# Designing a nanobody against holo-[acyl-carrier-protein] synthase

The target, holo-[acyl-carrier-protein] synthase from Actinomycetota: MIRGIGVDAVDIERFRTSLGRTPSMRGRLFTEQELADVAEQVDQVRSLAARFAAREAVMKAMGLGLGAFGFHEVWVSRSTSGAPLLHVTGRAAELAVDRGITSWHLSLTHTDLVAIAYVVAE

The starting nanobody, numbered sequentially rather than by an antibody scheme: EVQLVESGGGLVQPGGSLRLSCAASGFTDFFIYSAWFRQAPGKEREGVSGISIFSSSTYYADSVKGRFTISSDNAKNTVYLQMNSLRPEDTAVYYCARTPNWGTSLVNADAWDYWGKGTLVTVSS

The two are predicted to dock like this:
Amino acid sequence: MIRGIGVDAVDIERFRTSLGRTPSMRGRLFTEQELADVAEQVDQVRSLAARFAAREAVMKAMGLGLGAFGFHEVWVSRSTSGAPLLHVTGRAAELAVDRGITSWHLSLTHTDLVAIAYVVAE
Amino acid sequence: EVQLVESGGGLVQPGGSLRLSCAASGFTDFFIYSAWFRQAPGKEREGVSGISIFSSSTYYADSVKGRFTISSDNAKNTVYLQMNSLRPEDTAVYYCARTPNWGTSLVNADAWDYWGKGTLVTVSS
């Protein structure tokens, strides 16, 4: 049973500008694993923007307000097939349990301009 | 120095509408979120609405959902709050806030780094 759906789009070039001006944002917004997963990419910002969008999409899927959980409580890894996998921990996981959510589905994509995350909570 | 200036407050009858603006000047590229808070006499400051600077995500307090709409014009560094179907309990000083941090909250005003001086909205017959 679908418990929620969330979608979010992030402006890549505005995100790039902010990361360039405030390098500490990388560690604030993303886990060490996420940063490692994108480290070898020619343009990491598109992948990081999509991971930021995933956090926003999770909040929307649960009907949550801004700041309901911390940046590192929701994060993205890659499966063995290369597909993105969503991890929900800490306070975010407690909120998910309260809502009867037992599994998460994630899809990521981007253009030259925007990164998009689509999340289904079951 | 970053400055946030609210405008658009005033006196309006119940059921009426107002549009608040929050113009930012100075060094603004670091902000991740903007929000509107409000404070009625004798009450704590409460979050009303928030918007992500980078994305299409918007957030609302339950008391204003369906009546208020937050939006942004990134080219003008301006965030708006369209307030429709106003009620006497919406009477408050409305504050614009911005933050470079994501760990912030509409529930916790202390998590916000930059604030405007506020604009008064009075909803009264």

All structures and binding effects here are computed predictions, and experiments might show something different.

## Around the target's E56

Problem: A nanobody mutant combines Y to F at position 33, F to I at 54, S to Y at 57 and Y to W at 59. In its parent, the starting design, Y33, S57 and Y59 hydrogen-bond to target E56, while F54 rests on target R14, F15 and S18. What happens?

Solution: The modelled interface deteriorates sharply, leaving no reliable pose. Disturbing so many partners of the acidic E56 may be responsible, though no mutation is isolated.

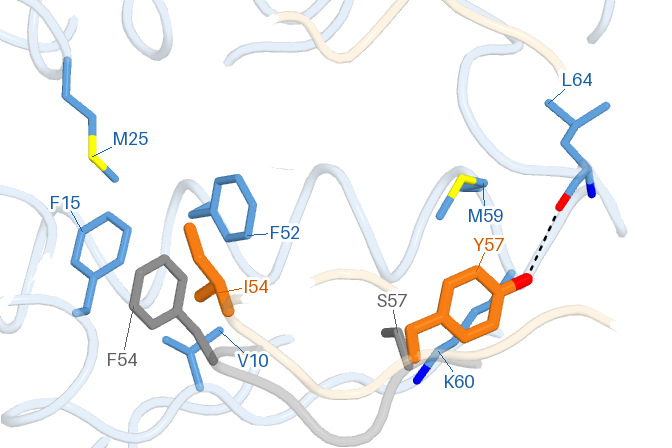
F to I at 54 and S to Y at 57 with target V10, F15 and K60; close-ups show old side chains gray, new ones orange and target residues blue. Only one of the repeated predictions is pictured each time, with dashes for its possible hydrogen bonds; the discussion ignores those that don't recur across predictions.

Problem: Take F to Y at position 30, Y to W at 33, S to A at 56 and S to T at 105. Y33 touches target E56 and L66, S56 makes a backbone hydrogen bond with target A9, and the others only graze the target. How does this mutant compare?

Solution: It is a poorer predicted binder. Y30 gains a hydrogen bond to target R28 and W33 packs on target E56, M59 and L66. However, positions 33 and 59 stop hydrogen-bonding to E56 and position 56 loses A9, which may outweigh the gains.

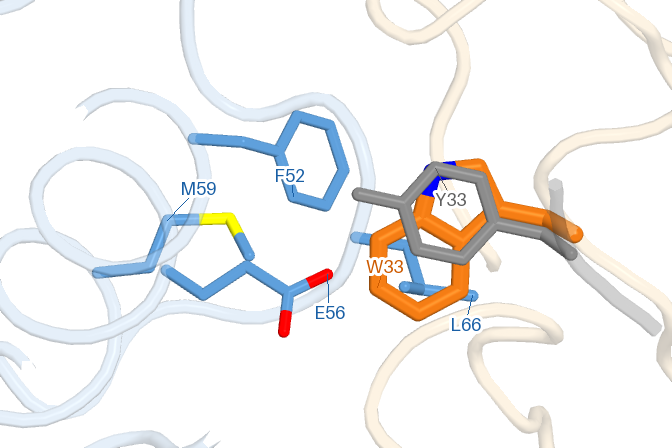
Y to W at 33 with target F52, E56, M59 and L66.

Problem: What does S to T at position 56 do alone, given that this CDR2 serine bonds through its backbone to target A9?

Solution: The modelled interface is essentially unchanged, and the parent stays. T56 makes no lasting contact, suggesting that the A9 bond is dispensable.

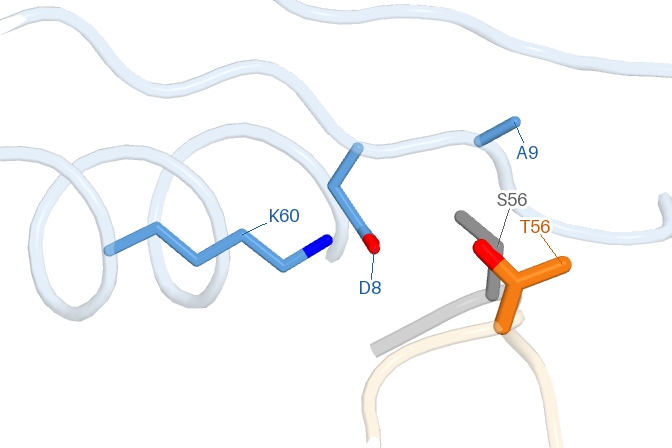
S to T at 56 with target D8, A9 and K60.

Problem: Consider D to N at position 29, S to A at 57 and W to F at 102. D29 forms a salt bridge with target R21, S57 hydrogen-bonds to target D8, E56 and K60, and W102 covers target M59, F69, G70 and F71. What follows?

Solution: A poorer predicted binder results. F102 keeps the tryptophan's partners, but neutral N29 leaves R21 and A57 has no hydroxyl to offer, so the polar losses are the likelier cause.

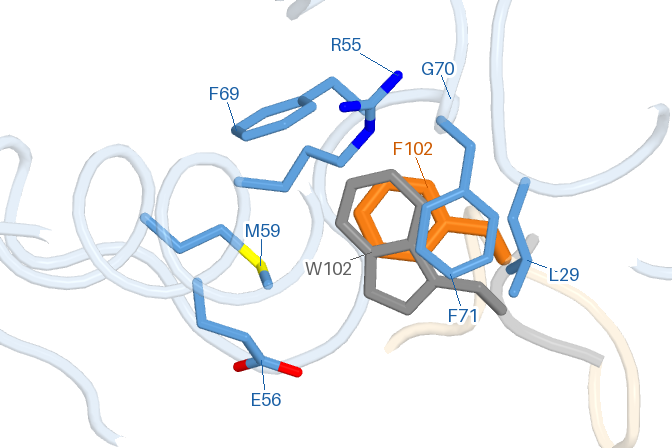
W to F at 102 with target M59, F69, G70 and F71.

Problem: Y33 and Y59 both touch target E56 and L66, and F54 lies against target F15. What comes of Y to L at position 33, F to W at 54 and Y to W at 59?

Solution: This mutant is a far poorer predicted binder, with no dependable pose. Lost hydroxyls and crowding by the larger rings are both plausible reasons.

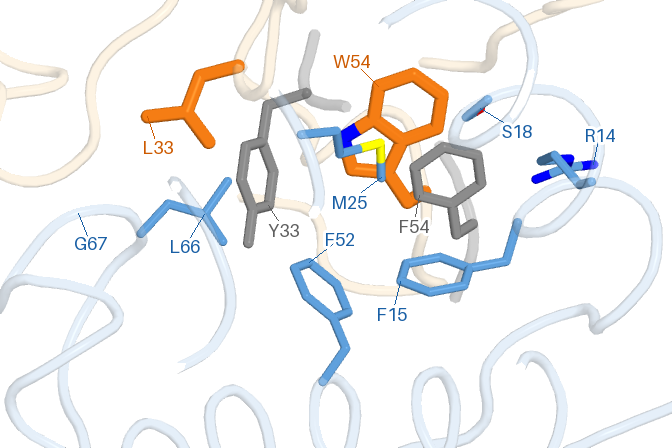
F to W at 54 and Y to L at 33 with target R14, F15, F52 and L66.

## Hydrophobic contacts across the CDRs

Problem: Side chains shrink with I to V at position 32, Y to V at 33 and 59, and W to S at 102. I32 packs on target M25, L29 and F52, the tyrosines bond to target E56, and W102 reaches target F71. How does the interface respond?

Solution: The modelled interface deteriorates greatly, and no pose is trustworthy. Too much packing and hydrogen bonding probably disappear together.

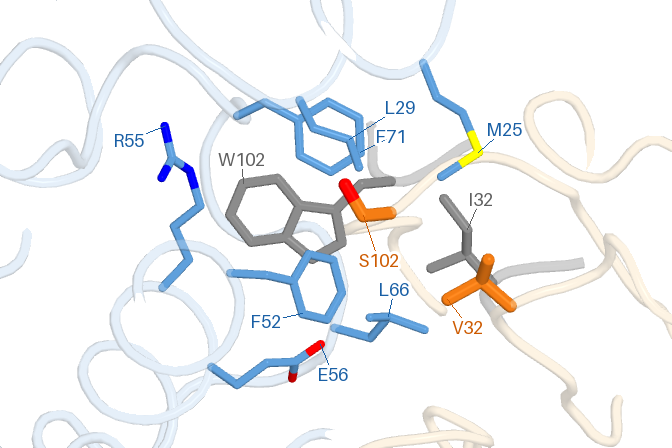
W to S at 102 and I to V at 32, overlaid on the parent's pose, with target M25, L29, F52 and F71.

Problem: F30 skims target S18 and T22, S52 skims target F52 and E56, and F54 packs on target R14 and F15. What about F to E at position 30, S to F at 52 and F to N at 54?

Solution: Again the mutant is a much poorer predicted binder without a credible pose. Polar asparagine may suit the greasy F15 surface badly, and a ring at 52 may not fit.

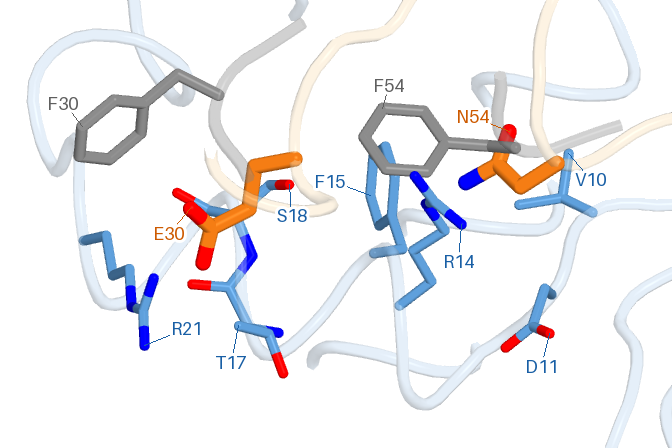
F to N at 54 and F to E at 30, overlaid on the parent's pose, with target R14, F15, S18 and R21.

Problem: Try D to T at position 29, I to V at 53, Y to K at 59 and L to R at 106. D29 pairs with target R21, I53 touches target R14, Y59 contacts target E56, M59, G65 and L66, and L106 brushes L66. Better or poorer?

Solution: The modelled interface deteriorates. V53 gains a backbone bond to R14 and R106 meets target G67, but T29 loses the salt bridge and K59 retains only G65. Lysine seems a weak substitute for a ring beside M59, though that is untested alone.

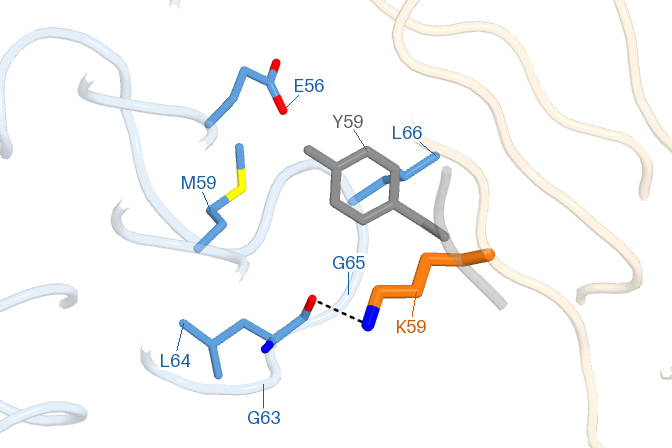
Y to K at 59 with target E56, M59, G65 and L66.

Problem: A mutant carries F to G at position 30, G to L at 50, Y to F at 59 and W to I at 102. F30 hardly touches the target and G50 has no stable contact, whereas Y59 bonds to target E56 and W102 packs from target M59 to F71. What is the result?

Solution: The modelled interface improves, and all four mutations enter the new parent. In a shifted pose, G30 bonds through its backbone to target T22, L50 packs on target L66, and F59 on target E56, M59, K60 and L66. Y33 gains target F52 and F71, and S52 bonds to E56. This rearrangement may compensate for D29 losing its salt bridge and I102 only grazing target R28.

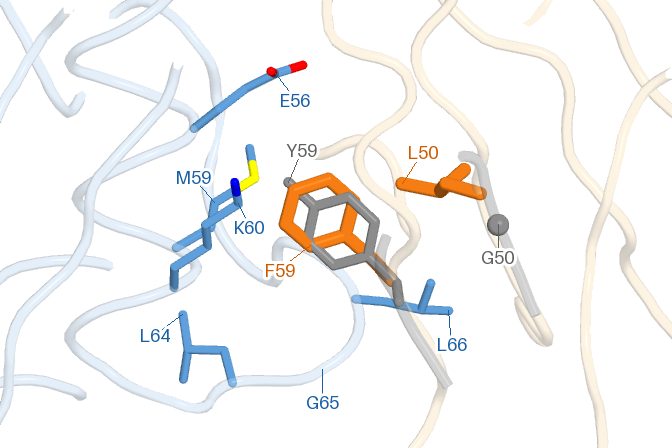
Y to F at 59 and G to L at 50 with target E56, M59, K60 and L66.

## The target's D8, E56 and K60

Problem: The parent's Y33, in CDR1, packs on target F52, E56 and F71 and hydrogen-bonds to E56. What does Y to L at position 33 do by itself?

Solution: It gives a far poorer predicted binder. L33 merely brushes target L66. Tyrosine apparently supplies both a ring for the aromatic neighbors and a hydroxyl for the carboxylate, consistent with the setbacks in mutants carrying F, W or V here.

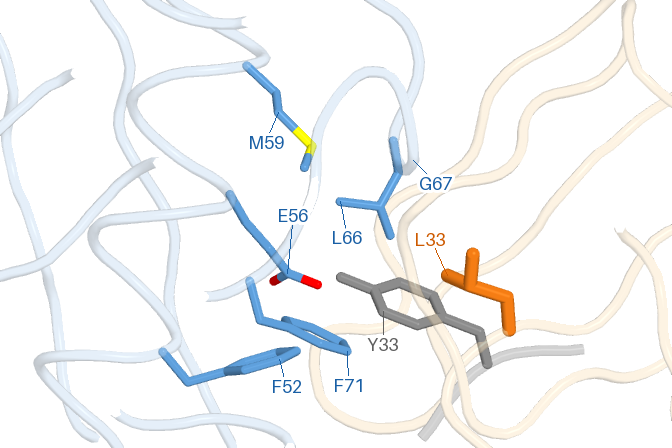
Y to L at 33 with target F52, E56, L66 and F71.

Problem: S57 now hydrogen-bonds to target D8 and K60, an acid and a base. How does S to R at position 57 fare?

Solution: The modelled interface deteriorates severely. R57 packs on target K60 and L66 and bonds to the backbone of target L64, but puts its positive charge beside K60's. The pose shifts and Y33 loses target F52. A small hydroxyl side chain probably fits best, as the mutants with Y or A here also suggest.

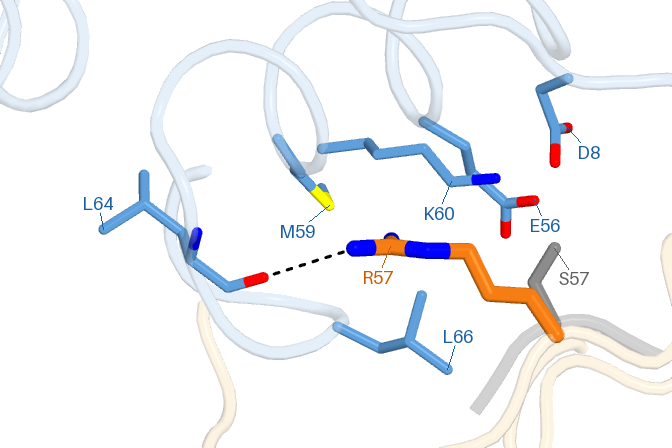
S to R at 57 with target D8, E56, K60 and L64.

## Beside the target's R14, R21 and R28

Problem: Next come F to V at position 54, S to G at 56 and P to T at 100. F54 packs on target V10, R14, F15, S18 and F52, S56 has no persistent contact, and P100 grazes target R28. What changes?

Solution: This is a better predicted binder and becomes the parent, with all three mutations. V54 keeps those partners except S18, along with a backbone bond to target D11. G56 and T100 touch little, while F27 gains target R21 and I32 gains F15. A compact residue at 54 may let CDR1 settle, but the credit cannot be divided.

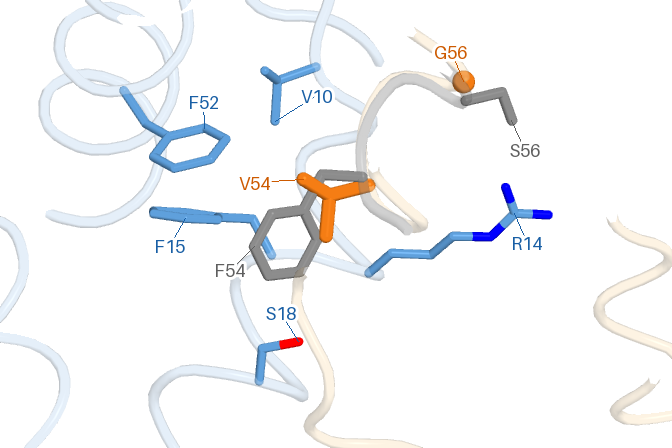
F to V at 54 and S to G at 56 with target V10, R14, F15 and F52.

Problem: D29 packs on target T17, G30 skims target T17, S18 and R21, S52 bonds to target E56, and G103 barely reaches target F71. What follows from D to I at position 29, G to E at 30, S to N at 52 and G to F at 103?

Solution: The modelled interface deteriorates drastically, with no convincing pose. Replacing glycines may crowd or strain the loops, and position 52 may have little room.

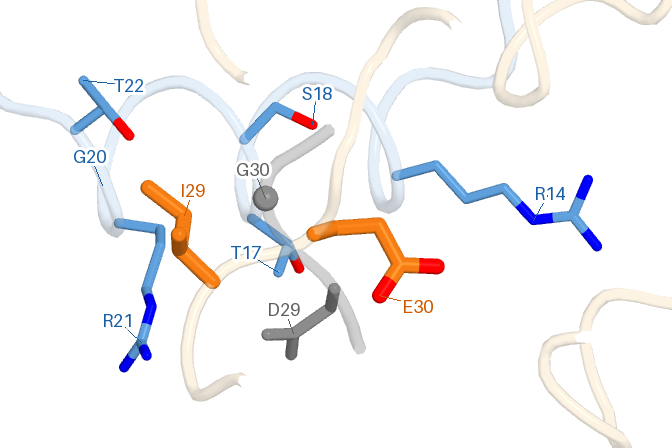
G to E at 30 and D to I at 29, overlaid on the parent's pose, with target T17, S18 and R21.

Problem: I53, in CDR2, only brushes target R14. Does I to L at position 53 matter?

Solution: The modelled interface improves, making this mutant the parent. L53 touches R14 just as lightly, so its own contacts do not explain the gain. The effect may be indirect: F27 and D29 gain backbone bonds to target R21, and F31 packs on it.

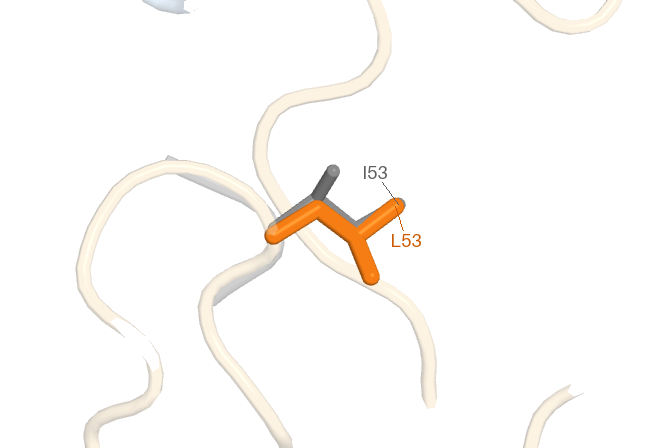
I to L at 53, with no target residue near enough to draw.

Problem: F31 packs on target R21, I32 on target S18, M25 and F52, T100 bonds through its backbone to target R28, and T104 grazes target F69 and G70. What about F to H at position 31, I to V at 32, T to A at 100 and T to V at 104?

Solution: The mutant is a much poorer predicted binder. A100 keeps its bond and V104 gains a backbone bond with target G67, but the pose shifts, H31 disengages and V32 moves to target F71. Loss of CDR1's backbone bonds to R21 and S18 probably contributes.

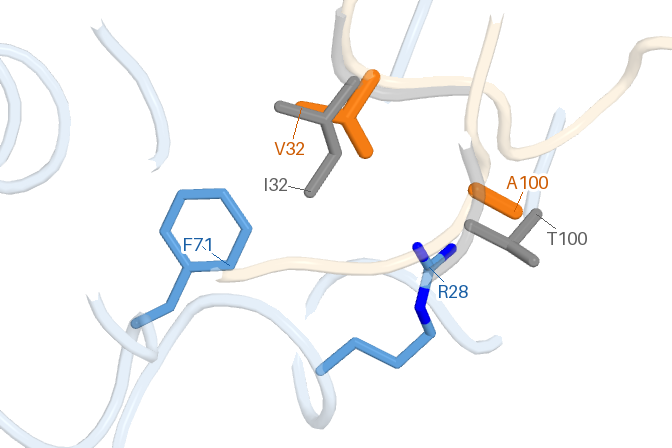
I to V at 32 and T to A at 100 with target R28 and F71, the parent overlaid on the new pose.

## What the target wants

The best design carries G30, L50, L53, V54, G56, F59, T100 and I102, and is a far better predicted binder than the start, with a confidently modelled interface: EVQLVESGGGLVQPGGSLRLSCAASGFTDGFIYSAWFRQAPGKEREGVSLISLVSGSTFYADSVKGRFTISSDNAKNTVYLQMNSLRPEDTAVYYCARTTNIGTSLVNADAWDYWGKGTLVTVSS

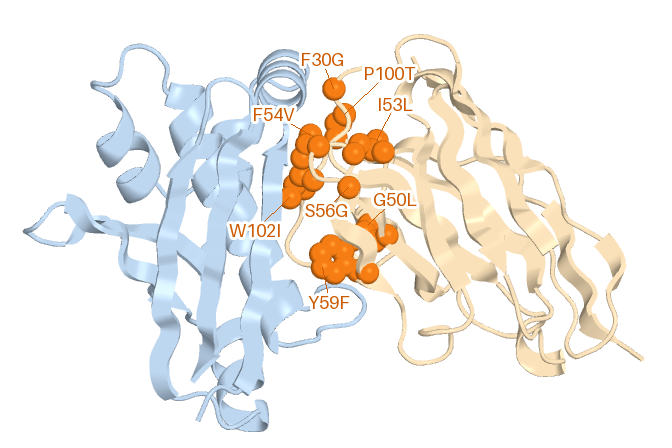
The final complex, with the target pale blue, the nanobody pale orange and side chains that differ from the start as orange spheres.

The predictions most clearly favor tyrosine at nanobody position 33, against target F52, E56 and F71, and serine at 57, between target D8 and K60. Serines at 52 and 55 also bond to E56.

Around these, they favor hydrophobic side chains: I32 on target M25 and F52, V54 on target V10 and F15, F59 on target M59, and I102, L106 and V107 across target M25, L29, F71 and L66. Most of this evidence comes from combined mutations or the final pose. Leucine at 53 helps without much direct contact. At the rim, F27 and F31 pack on target R21, CDR1's backbone bonds to target S18 and R21, and T100 and N101 bond to target R28.

The predictions argue against leucine at 33 and a long, positive side chain at 57. More tentatively, they discourage glutamate at 30, valine at 32, larger residues at 52, and tryptophan at 54 or 59.